The binder covers a broad surface of the tyrosine recombinase XerC from Leptospirillum: two largely hydrophobic helical patches, an extended loop, and a cluster of arginines and histidines.

Target sequence: MTPGLRDLLDLFEQDLTVGSGSAQNTIRSYLLDLYAFEKYLSEQSQGLSLLDFPESEVLAYFTFRSDLSVRSRSRMLSAIRKWILFLERQGYPGSDLSRIPSPRLSADLPTVLSKEEVRRLLDAPSDDDPEGIRDRAMLALLYASGIRVTELVELTIDRVDLKEAVIRVQGKGDKERLTFMDEEAIERIRTYLEQVREKIARKEKILFLTRLSKGFTRQGVWVMVKKHGKLAGIQSDLTPHTLRHSFATHLLMNGMDIRSIQLLLGHADIQTTEIYTKVDISNLSKELSEKHPRGQADQENPSVTKPDPSQE

Starting minibinder, 69 residues: DDDSSFSQEQLIEMLEELFERLQRERDEKVAEIAKKGKDPDDVSAFESYFQKKLVKLFLIFLVLFDADD

The predicted pose of the binder on its target:
Amino acid sequence: MTPGLRDLLDLFEQDLTVGSGSAQNTIRSYLLDLYAFEKYLSEQSQGLSLLDFPESEVLAYFTFRSDLSVRSRSRMLSAIRKWILFLERQGYPGSDLSRIPSPRLSADLPTVLSKEEVRRLLDAPSDDDPEGIRDRAMLALLYASGIRVTELVELTIDRVDLKEAVIRVQGKGDKERLTFMDEEAIERIRTYLEQVREKIARKEKILFLTRLSKGFTRQGVWVMVKKHGKLAGIQSDLTPHTLRHSFATHLLMNGMDIRSIQLLLGHADIQTTEIYTKVDISNLSKELSEKHPRGQADQENPSVTKPDPSQE
Amino acid sequence: DDDSSFSQEQLIEMLEELFERLQRERDEKVAEIAKKGKDPDDVSAFESYFQKKLVKLFLIFLVLFDADD
Repeated sequence: MTPGLRDLLDLFEQDLTVGSGSAQNTIRSYLLDLYAFEKYLSEQSQGLSLLDFPESEVLAYFTFRSDLSVRSRSRMLSAIRKWILFLERQGYPGSDLSRIPSPRLSADLPTVLSKEEVRRLLDAPSDDDPEGIRDRAMLALLYASGIRVTELVELTIDRVDLKEAVIRVQGKGDKERLTFMDEEAIERIRTYLEQVREKIARKEKILFLTRLSKGFTRQGVWVMVKKHGKLAGIQSDLTPHTLRHSFATHLLMNGMDIRSIQLLLGHADIQTTEIYTKVDISNLSKELSEKHPRGQADQENPSVTKPDPSQE
Repeated sequence: DDDSSFSQEQLIEMLEELFERLQRERDEKVAEIAKKGKDPDDVSAFESYFQKKLVKLFLIFLVLFDADD
């Protein structure tokens, strides 16, 4: 640590003591957090310090310190915020309030289901009654394609190509993306179409219909997912994103390229329809078939250990 | 509001940069272990550790990306 930075940190400590309602133990904890972060920054070859670091380095530090609790990350974010505000008040050149990191960096990580938990969830609906057949197809599609619940409820039958295993999803605004289905999702959708939807669909274009032959609400799908989660013995708090995040994480763990996962999830704003040419579609479909957890389900009955809380 | 949120483009750039950094760290440490002729279990344990770090990074970004208003 340079002498100039040490002097500023001493002034910061005095500022916290006089100008805030912070307890002495809190002030000490803030300083210890900043000292540890400064040490980390100084060890990066970019010549970084508490006086000059990009906000992405906070996320890098949390990845480096994956041992930090939610409480510790939250406390450190508070310390960094107060430090940046202090530098701004001191008129330090190059200080910028846009460097304050998002408080969301301290949030709990979302629940991700193990492959075994996903299997139990997808198989929880009955396979011998119309609503169960429908629910099995809905859950299988959510997991296989990673689409949002809001996208599922709006999905029309003309946007699903069971032969090519492709789905055209309407994202935010007028943007479209392609995502894919595995063989199980295709078979479950085919069964739903032939045994259930054909008998109740009148002129509806929406793929998944309630008993009243109407599209689902987002909340209706949530209720369905939570119901089957309970039947499957999943005690974690399921959210509308749980299957989507499990899909993405499982692909990442199987070695799928991050850019491909982001495309499948609809995160990239720079996507154009030209990216989804037939060549690009073939490549993504092939990679998904190779990397999807279900892509080799018949051959893969390895001794899969039960989910371990430390493994998540 | 605008001073504490990331744009989608910013998130993509940050994720790609941090992911590449983690991959470089992984490649360097795996090569170091292999040069020392260490037990294959040591390589496997380190790969598991690094995969956990990668998953944690990715999950943080999923929360940020899917923070639909």

All structures and effects on binding here come from prediction, not laboratory measurement. The binder has two helices, and the second supplies most of the interface. Each step alters the parent sequence, meaning the best design so far. Residues belong to the binder unless assigned to the target.

## Step 1

Gln8 goes to Glu, Phe19 to Ile, Phe58 to Met and Ile60 to Tyr. In the first helix, Gln8 grazes target His267 and Phe19 meets target Ile258. In the second, Phe58 covers target Ala248 and Leu252, and Ile60 touches target Leu59 and Leu109.

Engineered into the parent sequence, these substitutions roughly preserve predicted binding and are not kept. Tyr60 adds a hydrogen bond to target Arg73, but Leu15 loses its packing, so gains and losses may cancel.

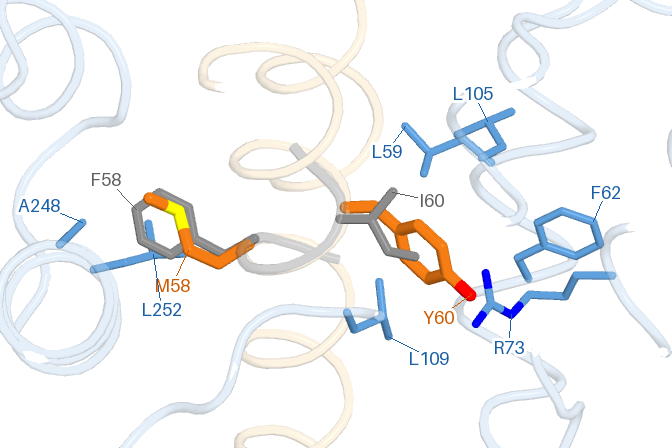
Phe58 to Met and Ile60 to Tyr (old side chains gray, new orange), with target Arg73, Leu109 and Leu252 in blue. The close-ups each come from a single predicted structure, whose polar contacts are dashed; the description keeps to bonds found in a majority of the models.

## Step 2

Asp3 goes to Glu, Phe6 to Met, Leu59 to Tyr and Phe61 to Val. Asp3 has no stable partner, Phe6 touches target Glu55, Leu59 lies against the target loop around Pro110, and Phe61 meets target Leu59.

The predicted outcome is a greatly destabilized complex, so the parent sequence stays. The binder cannot be placed reliably, leaving the cause unclear.

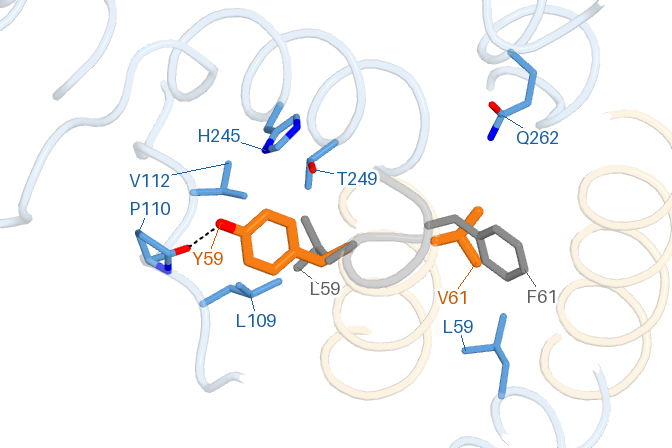
Leu59 to Tyr and Phe61 to Val, with target Leu59, Pro110 and Val112.

## Step 3

Let's talk about Phe6 to Tyr, in the opening loop by target Glu55, and Phe65 to Ala, against target His267. The pair hardly changes predicted binding and is dropped.

Tyr6 hydrogen-bonds to the backbone of target Ser102. Ala65 still reaches target His267, suggesting that position 65 does not need a ring.

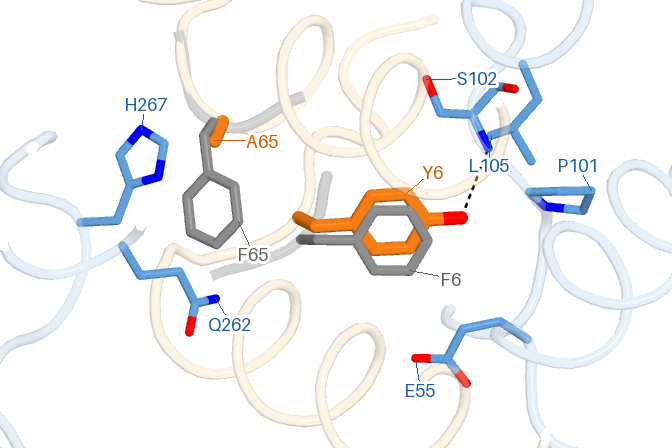
Phe6 to Tyr and Phe65 to Ala, with target Glu55, Ser102 and His267.

## Step 4

Ile12, against target Ala268, goes to Phe, and Ile60, between target Leu59 and Leu109, to Tyr. The prediction is favorable, and both enter the parent sequence.

Phe12 lies against target Arg259, Gln262 and Ile270. Tyr60 adds contact with target Phe62 and hydrogen-bonds to target Arg73. Both rings probably fill more space, though Tyr60 brought no net gain with its companions in step 1.

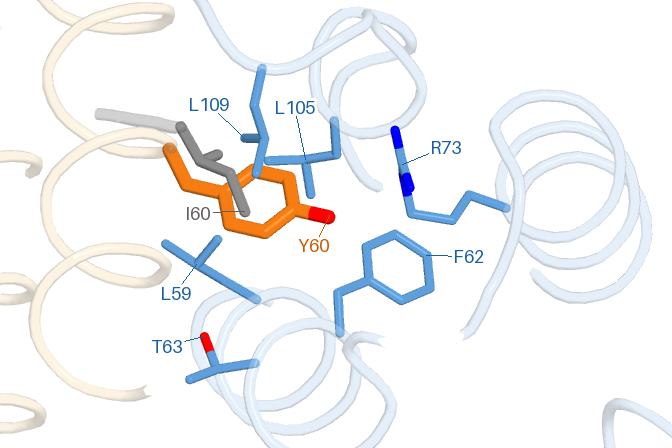
Ile60 to Tyr, with target Leu59, Phe62, Arg73 and Leu109.

## Step 5

Met14 goes to Lys, Glu16 to Gln, Leu59 to Gln and Ala67 to Leu. The old residues contact target Ser56, Arg259, Pro110 with Val112, and Arg104, respectively.

The predicted effect on binding is a reduction, and the set is discarded. Lys14 has no lasting contact, Gln16 gives up a salt bridge, and Gln59 retains only target Pro110. Lost packing and charge pairing may both contribute.

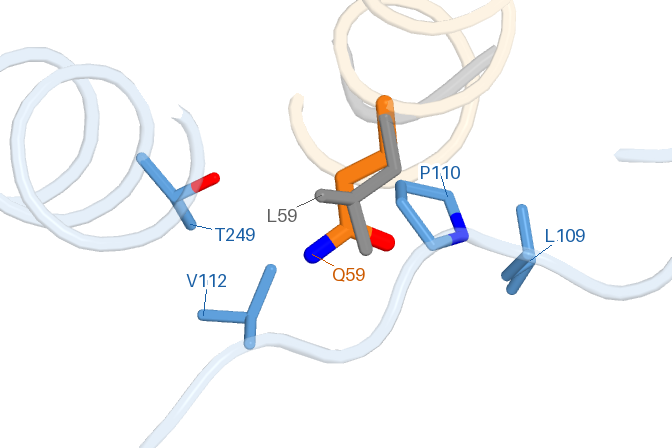
Leu59 to Gln, with target Pro110 and Val112.

## Step 6

Glu9 goes to Asn, Phe12 to Ile, Leu64 to Ala and Asp69 to Glu. Glu9 skims target Asp269, Phe12 lies along target Arg259 and Gln262, Leu64 touches target Leu105, and Asp69 pairs with target Arg148 and Lys172.

Predicted binding trails that of the parent sequence, which stays. Ile12 only brushes target Gln262, Ala64 trades its packing for a backbone hydrogen bond to target Arg104, and Glu69 loses target Lys172. The smaller hydrophobic side chains probably bury less surface.

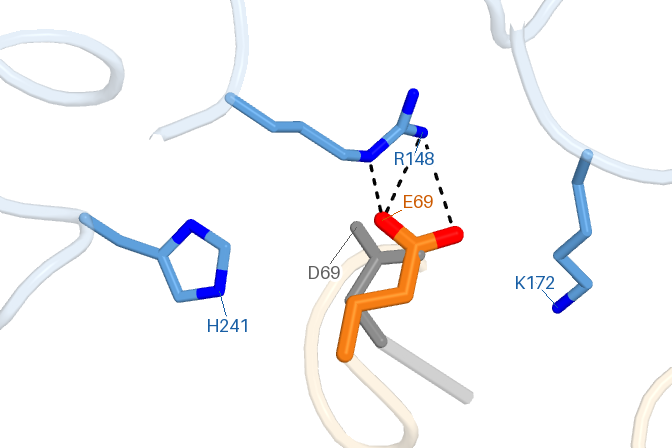
Asp69 to Glu, with target Arg148, Lys172 and His241.

## Step 7

Gln8 goes to Ala, Val55 to Ala, Phe65 to Pro and Asp68 to Glu. Gln8 grazes target His267, Val55 meets target Thr249 and Met253, Phe65 meets target Gln262 and His267, and Asp68 pairs with target Arg104.

Built into the parent sequence, these changes greatly loosen predicted binding and are rejected. No dependable arrangement emerges. Proline, lacking a backbone hydrogen-bond donor, may disturb the second helix.

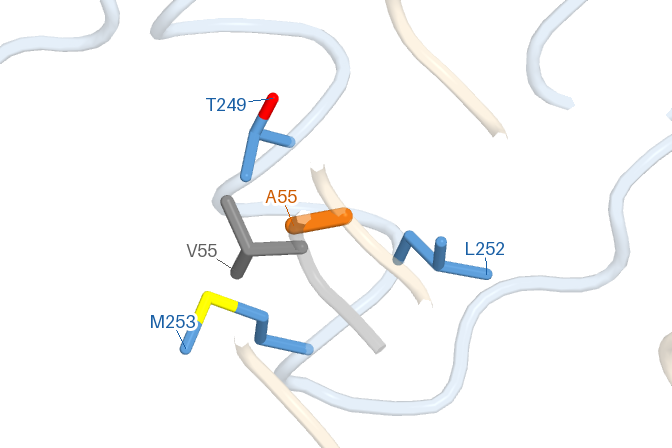
Val55 to Ala, with target Thr249, Leu252 and Met253.

## Step 8

Met14 goes to Thr, Leu15 to Gln, Phe58 to His and Phe61 to Leu. In order, the originals touch target Ser56, Ile258 with Gln262, Ala248 with Leu252, and Leu59.

The computed outcome is a much less stable complex, and nothing is kept. The binder's placement is uncertain, but burying polar Gln15 and His58 against hydrophobic surface is plausibly costly.

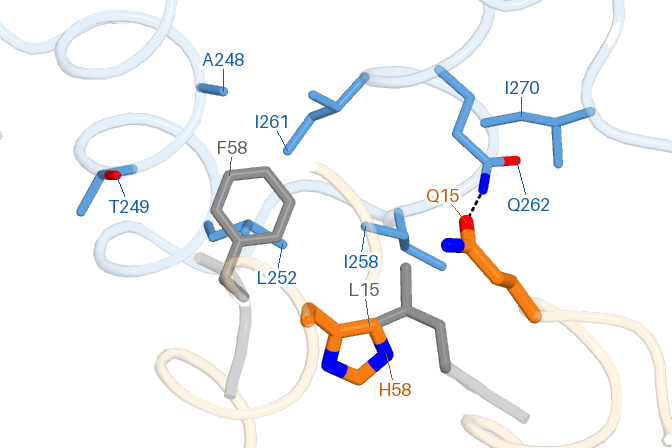
Phe58 to His and Leu15 to Gln, with target Ala248, Leu252 and Ile258.

## Step 9

Consider Leu57 to Phe and Asp68 to Trp. Leu57 rests on target Leu59, and Asp68 forms a salt bridge with target Arg104. The pair badly hurts predicted binding and is dropped.

Phe57 touches target Thr63 instead, and Trp68 finds no stable partner. Asp66 and Asp69 also lose salt bridges to target Arg148 and Lys172, respectively, suggesting that the binder's acidic end is unsettled.

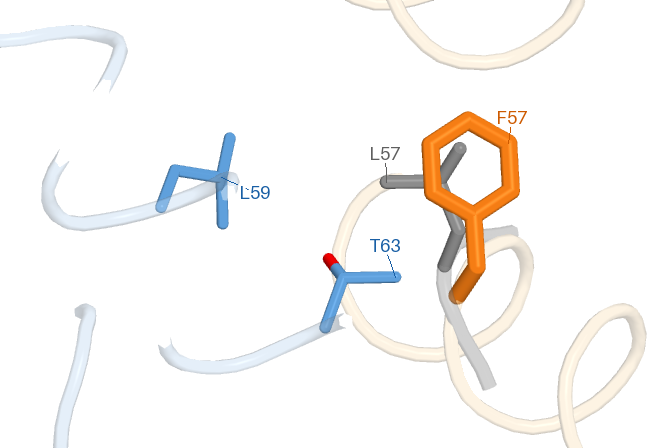
Leu57 to Phe, with target Leu59 and Thr63.

## Step 10

Glu9 goes to Leu, Glu16 to Tyr, Leu64 to Ala and Phe65 to Glu. Glu9 skims target Asp269, Glu16 pairs with target Arg259, Leu64 meets target Leu105, and Phe65 covers target Gln262 and His267.

The prediction is strongly unfavorable, so the parent sequence stands. Tyr16 replaces the salt bridge with a hydrogen bond, Ala64 scarcely reaches the target, and Asp66 loses its hydrogen bond to target His267. As in step 6, shortening Leu64 may contribute.

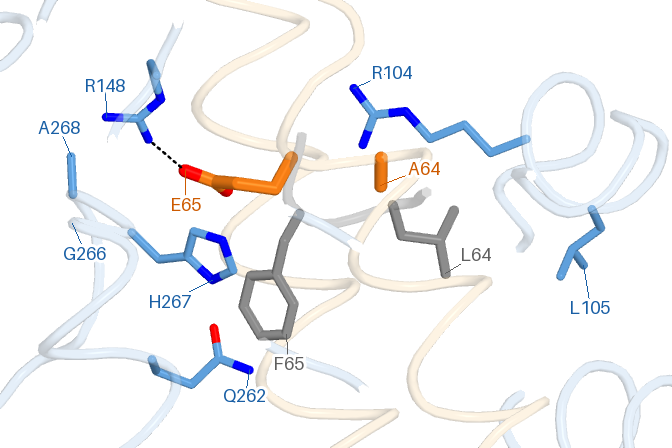
Phe65 to Glu and Leu64 to Ala, with target Arg104, Leu105 and His267.

## Step 11

Glu9 goes to Thr, Arg21 to His, Leu59 to Trp and Ala67 to Ser. Glu9 brushes target Asp269, Arg21 pairs with target Glu57, Leu59 meets target Pro110 and Val112, and Ala67 touches target Arg104.

The expected effect on binding is a large reduction, and the set is discarded. No trustworthy placement results. As with tyrosine in step 2, a ring at position 59 may crowd the target loop.

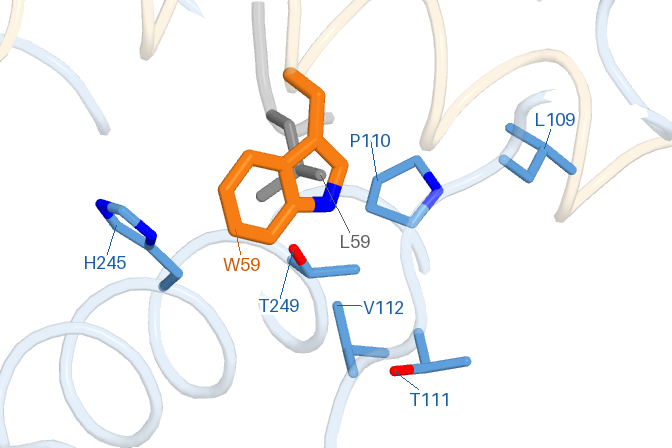
Leu59 to Trp, with target Leu109, Pro110 and Val112.

## Step 12

Met14 goes to Leu, Leu15 to Ser, Leu54 to His and Asp66 to Tyr. The first three touch target Ser56, Ile258 and Leu252, respectively. Asp66 forms salt bridges with target Arg148 and Arg244, and hydrogen bonds with target His245 and His267.

Predicted binding falls far behind that of the parent sequence, which is retained. The bound geometry is unresolved, but neutral, bulky tyrosine seems a poor replacement for a carboxylate among arginines.

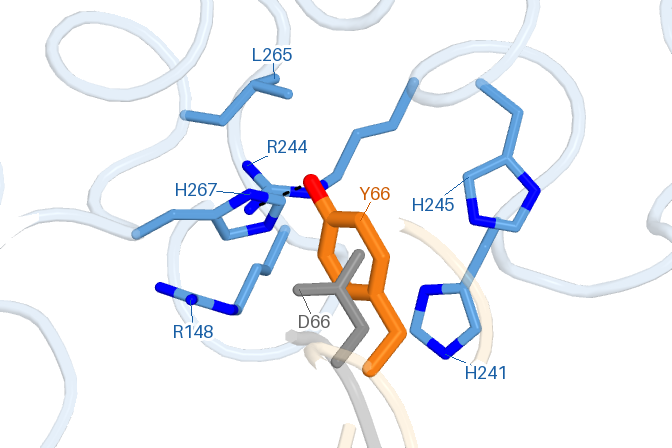
Asp66 to Tyr, with target Arg148, Arg244, His245 and His267.

## Step 13

Phe50, which has no regular target contact, goes to Tyr, and Phe61, against target Leu59, also goes to Tyr. Introduced into the parent sequence, the pair tightens predicted binding and is carried forward.

Tyr50 remains unengaged, while Tyr61 meets target Ile258 and hydrogen-bonds to target His267. That bond is a plausible explanation, although neither substitution is tested alone.

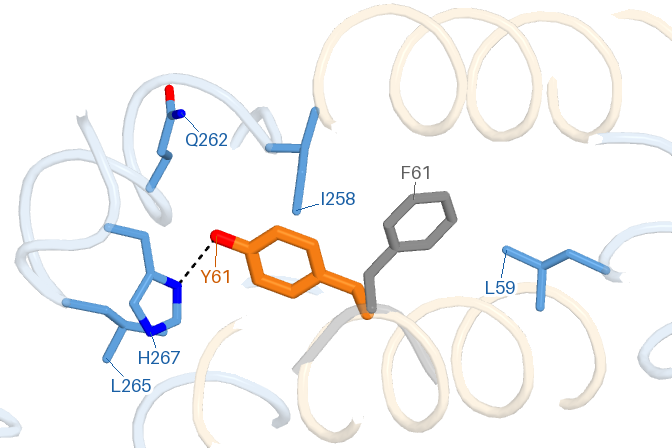
Phe61 to Tyr, with target Leu59, Ile258 and His267.

## Step 14

Phe6 goes to Tyr, Lys52 to Asn, Leu59 to Gln and Phe65 to Val. Phe6 touches target Glu55, Lys52 has no stable partner, Leu59 meets target Leu109 and Pro110, and Phe65 contacts target His267.

The modelled outcome is a more stable complex, and all four are kept. The binder shifts, with Tyr6 hydrogen-bonding to target Glu55 and the backbone of target Ser102. Gln59 retains target Pro110, and Val65 target His267. The hydroxyl may help, but Tyr6 appeared in a neutral set (step 3) and Gln59 in an unfavorable one (step 5), so context probably matters.

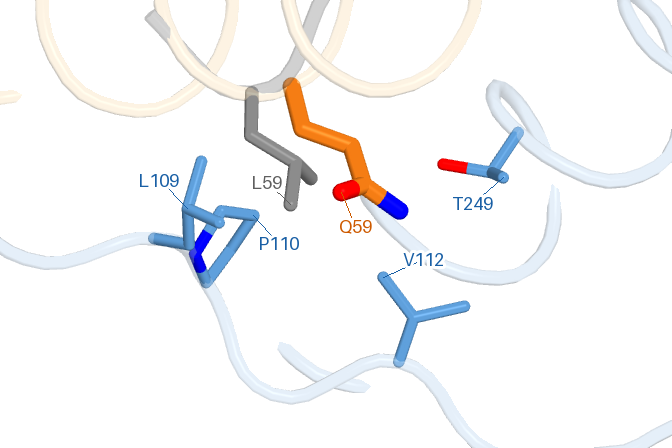
Leu59 to Gln, with target Leu109 and Pro110.

## The resulting design

The best design overall carries Tyr6, Phe12, Tyr50, Asn52, Gln59, Tyr60, Tyr61 and Val65. It is predicted to bind far better than the start, with a confidently modelled interface.

Final sequence: DDDSSYSQEQLFEMLEELFERLQRERDEKVAEIAKKGKDPDDVSAFESYYQNKLVKLFQYYLVLVDADD

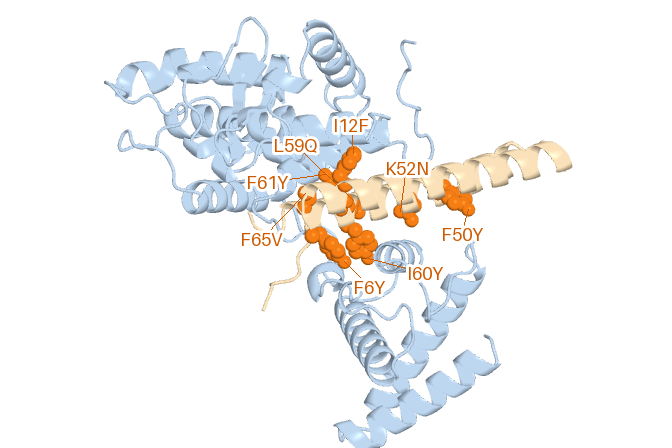
The final complex, with the target pale blue, the binder pale orange and substituted side chains as orange spheres.

## What this target wants

Because substitutions came in groups, preferences at single positions are inferences. The predictions favor hydrophobic side chains at 15, 57, 58 and 64, facing target Ile258, Leu59, Leu252 and Leu105, respectively. They favor phenylalanine at 12 and tyrosines at 6, 60 and 61, offering both packing surface and hydrogen bonds. They also favor an acidic end, especially Asp66 against target Arg148 and Arg244.

Position 65 tolerates smaller hydrophobic residues, and 59 accepts glutamine in some settings. The favored designs avoid rings at 57 and 59, polar residues at 15 and 58, proline at 65, and loss of charge at 66 or 68.